# Nanobody replacements along an acidic strand of cysteine dioxygenase

An aspartate at the end of a strand, flanked by two more acidic residues, marked the binding site on cysteine dioxygenase from Actinomadura. The binder was a 117-residue nanobody. All structures and effects described here were predicted by computation, and binding was never measured.

Target sequence: MVPDLTMRGQDDPHGRAVAVRPPTAGQLAARVRELAARPDEWWRLVRFDADRPRNVPLDDETWLTTWLTTWPPGHGGTVHGGVSTLVAGELAVVTITERGVTERPLRANRVRVHGASQALTNPGPAFAVSLHAGVAR

Starting nanobody: DVQLVESGGGVVQPGGSLRLSCVASGYTFSFDYVGWYRQAPGKEREKVAHIILDDYTKYADSAKGRFTISRDESKNTVYLQMNSLRPEDTAAYYCRASPGDPINSYWGQGTLVTVSS

Numbering runs sequentially along each chain, without an antibody scheme. Every replacement was in the nanobody, and each mutant was built on and compared with the running best.

## CDR3 positions

Gly100Lys added a long, charged side chain where glycine had only grazed target Asn55. Predicted binding was essentially unchanged, and the starting design was kept. The pose shifted and Lys100 hydrogen-bonded to Asn55, but through its backbone, which suggested that the side chain contributed little.

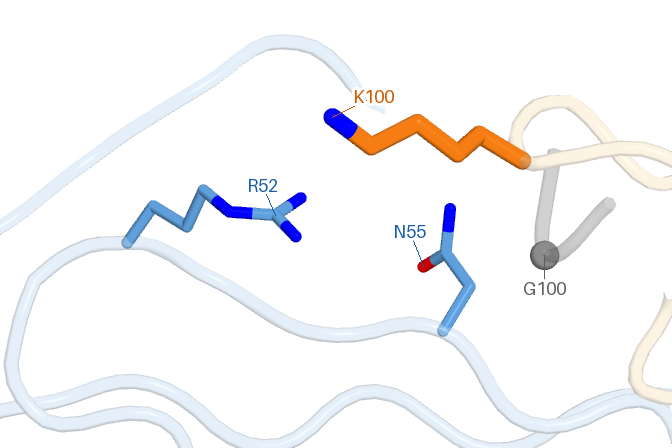
Gly100Lys near target Arg52 and Asn55, with the old side chain gray, the new one orange and target residues blue. Only one of the repeated predictions is pictured each time, with dashes for its possible hydrogen bonds; a bond that most other predictions lack is treated as absent in the text.

Ser105Ala removed a hydroxyl from a residue with no lasting target contact. Predicted binding improved, making this mutant the running best. Ala105 had no steady partner either, and in the shifted pose binder Asp32 left target Pro57. The contacts did not explain the gain.

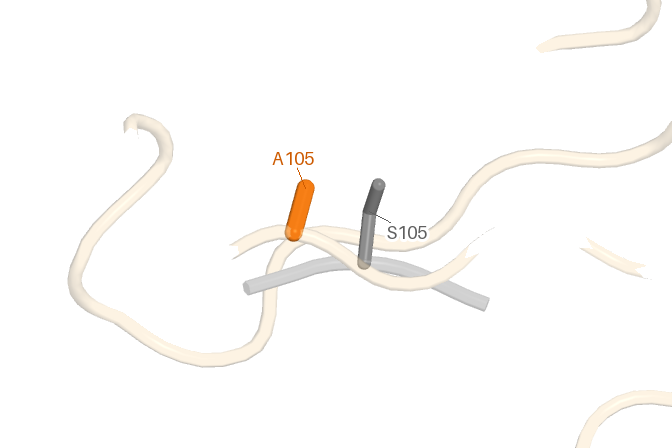
Ser105Ala, with no target residue near enough to draw.

## CDR2 at the helix, CDR3 at the strand

Tyr56Val/Ser98Thr changed a CDR2 tyrosine lying against Arg44 and Leu45 of a target helix, and a CDR3 serine that brushed target Pro57. The pair reduced predicted binding. Thr98 packed on Pro57 and hydrogen-bonded to target Asp60, while Val56 reached only Leu45. Losing the ring's cover of Arg44 may have outweighed the new contacts, though neither replacement was tested alone.

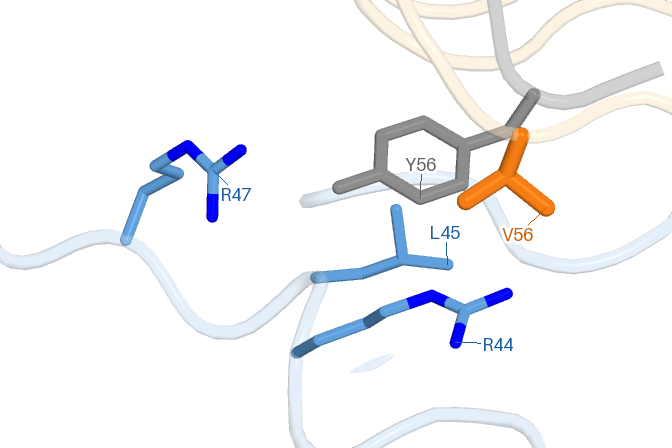
Tyr56Val beside target Arg44, Leu45 and Arg47.

Ile52Phe/Arg96Tyr introduced aromatic rings in CDR2 and CDR3. Ile52 had rested on target Leu45 and Leu58, while Arg96 had packed and formed a salt bridge with target Asp60 and hydrogen-bonded to the backbone of target Arg137. Predicted binding was greatly reduced, and the complex could not be modelled reliably. Crowding at the leucines or loss of the charge pair could have been responsible.

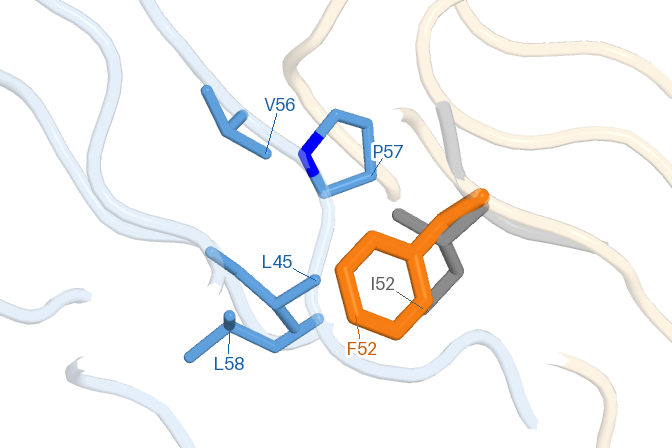
Ile52Phe laid onto the earlier pose, near target Leu45, Val56, Pro57 and Leu58.

Gly100Leu put a hydrophobic side chain on the glycine that skimmed target Asn55. This reduced predicted binding. The pose moved, and Leu100 made the same backbone hydrogen bond as Lys100 had. Neither side chain found a partner, and leucine may have tolerated that polar setting less well.

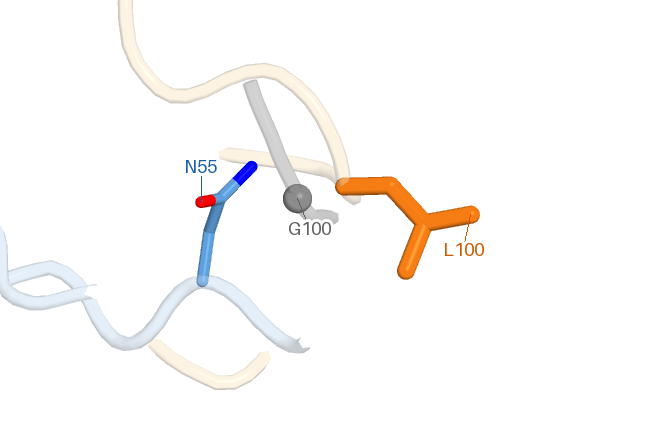
Gly100Leu next to target Asn55.

Leu53Asp/Gly100Lys combined the lysine near target Asn55 with an acid in place of a CDR2 leucine that had packed on target Leu45, Arg47 and Val56. A large reduction in predicted binding followed. Lys100 again bonded to Asn55, and Asp53 paired with Arg47 but lost the nonpolar contacts. As the pose shifted, binder Asp32 also lost its salt bridge to target Arg54. Because Gly100Lys alone had been neutral in the starting design, Leu53Asp was the likelier cause.

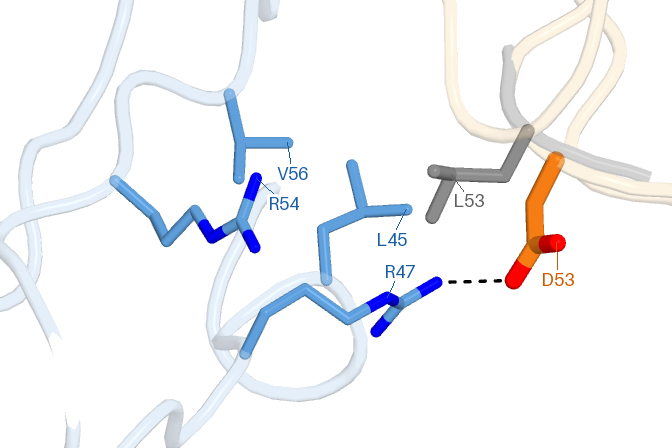
Leu53Asp among target Leu45, Arg47, Arg54 and Val56.

## Charge pairs at target Asp60 and Arg54

Arg96Tyr, now on its own, replaced the arginine that engaged target Asp60 and the Arg137 backbone. Predicted binding was sharply reduced, again without a trustworthy pose. This replacement was therefore enough to account for the Ile52Phe/Arg96Tyr result, leaving the effect of Phe52 unknown. Tyrosine presumably could not stand in for a positive charge beside Asp60.

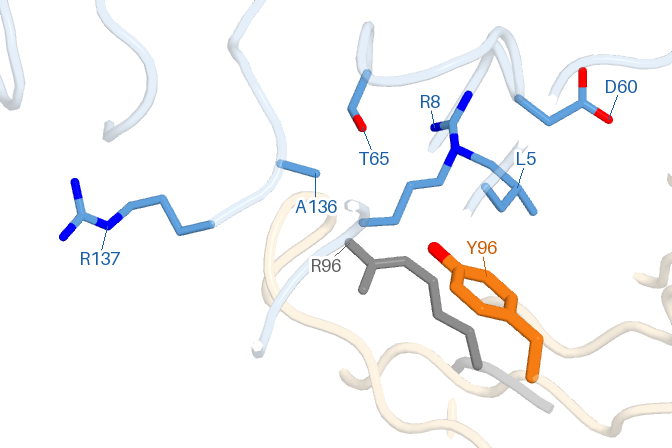
Arg96Tyr near target Asp60, Thr65, Ala136 and Arg137.

His50Arg/Arg96Ser removed that same arginine and installed another in CDR2, where histidine had lightly touched target Leu58 and Asp59. Predicted binding was greatly reduced. Arg50 took over the salt bridge to Asp60, and Ser96 made no steady contact. The nanobody shifted, picking up contacts with target Arg52 and the target's N-terminus, but its Tyr33 and Tyr37 let go of Asp60 and its Lys47 left Asp59. The position of the charge seemed to matter as well as its presence.

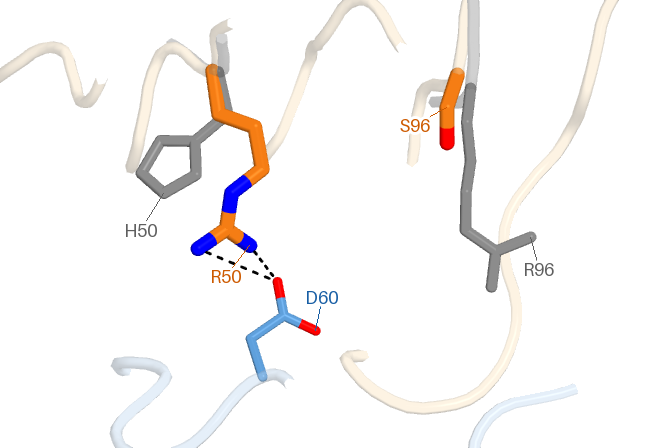
His50Arg/Arg96Ser at target Asp60, with the old binder laid onto the new pose.

Asp32Tyr exchanged the CDR1 acid that formed a salt bridge with target Arg54. Here predicted binding was heavily reduced. Tyr32 packed against Arg54 and hydrogen-bonded to it, but the pose moved and binder Leu53 lost target Val56. A neutral ring was apparently a poor substitute for the charge pair.

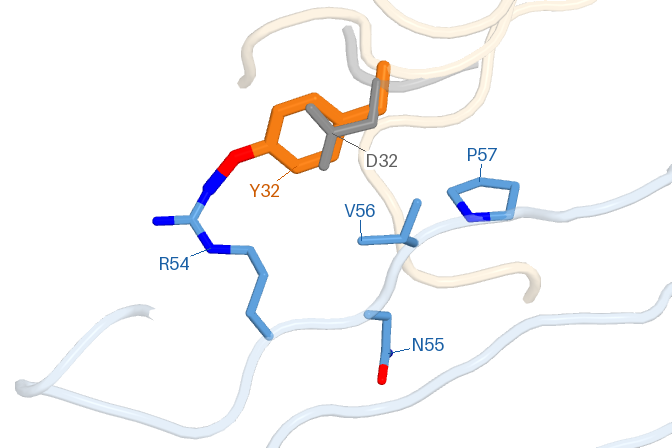
Asp32Tyr beside target Arg54, Asn55, Val56 and Pro57.

## The CDR1 and CDR3 loops

Phe29Gly/Ile103Leu altered a CDR1 phenylalanine with no steady target contact and a CDR3 isoleucine that lay on target Trp67, Gly81 and Gly134. Together they improved predicted binding, and both were carried forward. Gly29 remained out of contact, while Leu103, in an adjusted pose, packed on target Thr65, Trp67, His80 and Gly134. Leucine's shape may have suited this patch better, but an indirect effect of Gly29 could not be excluded.

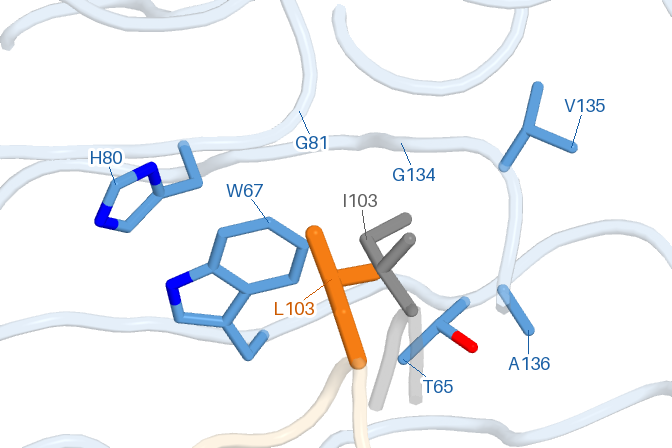
Ile103Leu among target Thr65, Trp67, His80, Gly81 and Gly134.

Pro99Gly replaced a rigid CDR3 residue that had no persistent partner on the target. Predicted binding improved, and the mutant became the running best. Gly99 only grazed target Pro57, but binder Asp32 regained its packing there, and binder Tyr37 and Arg96 reached target Thr62. A more flexible loop may have let the surrounding residues settle closer.

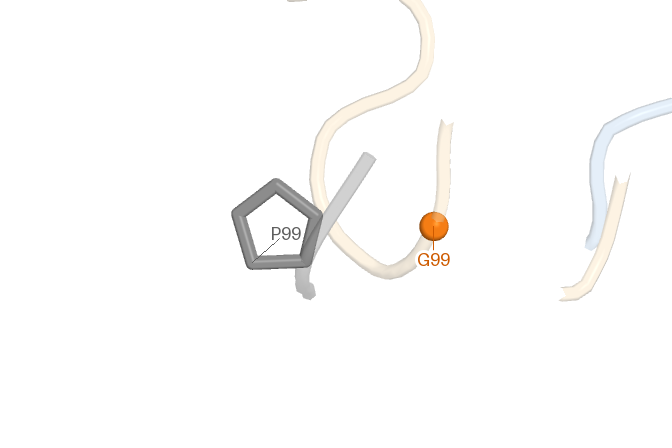
Pro99Gly, with no target residue within drawing distance.

## Binder Tyr33 and the CDR2 patch

Tyr33Arg/Ala105Tyr changed two residues facing target Asp60. Tyr33 in CDR1 had covered target Pro57, Asp59 and Asp60 and hydrogen-bonded to the Asp60 backbone, while Ala105 had just brushed Asp60. Predicted binding was greatly reduced. Arg33 formed a salt bridge with Asp60, and both new residues hydrogen-bonded to target Thr65. However, framework Tyr37 traded the Asp60 backbone for its side chain and left target Thr62, and framework Lys47 swapped target Glu61 for Asp60. Crowding around one acid may have disturbed a better arrangement.

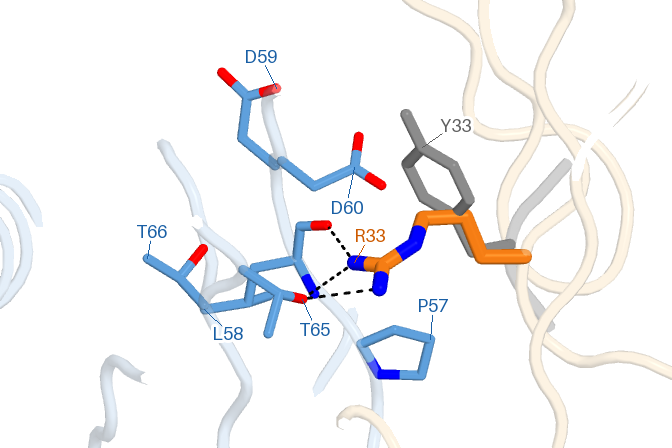
Tyr33Arg along target Pro57, Leu58, Asp59, Asp60 and Thr65.

Leu53Ile/Gly99Pro reshaped the leucine then resting on target Leu45 and Arg47, and restored proline where glycine grazed target Pro57. The result was much reduced predicted binding. Ile53 touched target Arg47 and Val56 but not Leu45, and Pro99 had no steady contact. The packing on target Thr62 disappeared, as did a salt bridge from binder Asp101 to target Arg137, though binder Asp54 gained one to Arg47. Undoing Pro99Gly probably explained part of the loss, and leaving Leu45 may have added to it.

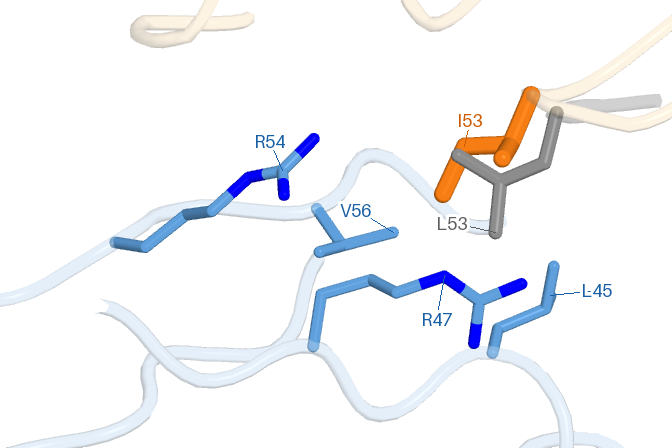
Leu53Ile near target Leu45, Arg47, Arg54 and Val56.

Tyr33Asp/Tyr56Trp replaced the tyrosine spanning target Pro57, Asp59 and Asp60 and the one lying on target Arg44 and Leu45. Predicted binding was strongly reduced. Asp33 kept only Pro57, and Trp56 only Leu45. The shifted pose also broke the bonds from binder Tyr37 to the Asp60 backbone and from binder Lys47 to target Glu61. Repulsion between Asp33 and the acidic strand was plausible, although the two replacements were not separated.

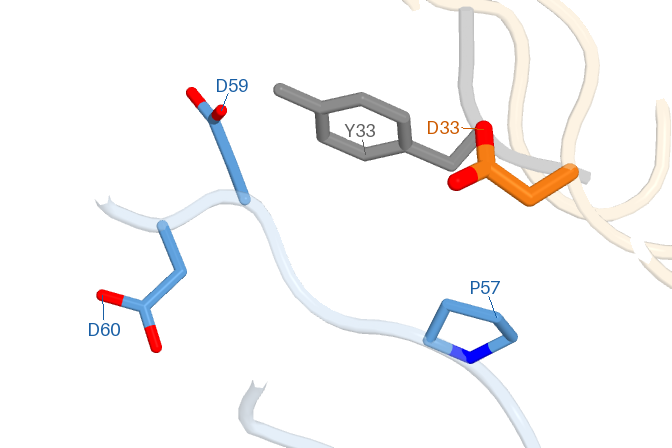
Tyr33Asp facing target Pro57, Asp59 and Asp60.

Ile52Val shortened the side chain that touched target Leu45 and Leu58. Predicted binding was about the same, and the running best was retained. Val52 kept only Leu45, while binder Asp101 lost target Arg137 and binder Trp107 lost target His14. These contacts appeared to be dispensable.

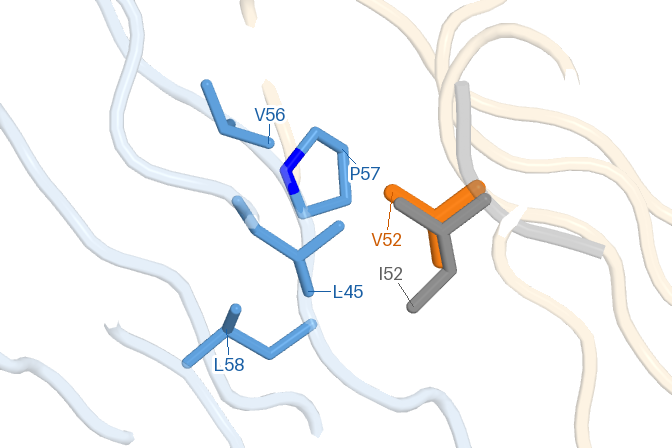
Ile52Val near target Leu45, Val56, Pro57 and Leu58.

## The whole interface

The best design carried Phe29Gly/Pro99Gly/Ile103Leu/Ser105Ala. Its predicted binding was greatly improved over the start, and its interface was modelled with confidence.

Final nanobody: DVQLVESGGGVVQPGGSLRLSCVASGYTGSFDYVGWYRQAPGKEREKVAHIILDDYTKYADSAKGRFTISRDESKNTVYLQMNSLRPEDTAAYYCRASGGDPLNAYWGQGTLVTVSS

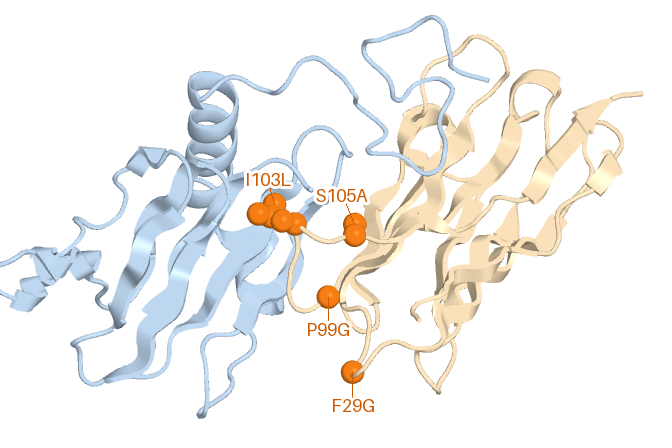
The final complex, with the target pale blue, the binder pale orange and side chains that differ from the start as orange spheres.

The predictions favored a binder that met the target's acidic stretch with Arg96 on Asp60, Lys47 on Asp59 and Glu61, and Tyr33 and Tyr37 bonded to the Asp60 backbone. They also favored an acid at binder position 32 opposite target Arg54. Target Leu45 suited nonpolar cover from Leu53, Tyr56 and either isoleucine or valine at 52. In CDR3, the preferred design had small residues at 99, 100 and 105, with Pro102 and Leu103 against target Trp67.

The predictions disfavored removing the charges at binder positions 32 and 96, or placing leucine at 100. Mutants that replaced Tyr33, Leu53 or Tyr56 also fared worse, though each carried a second replacement. New salt bridges did not improve predicted binding when they came at the expense of the existing packing and charge pairs.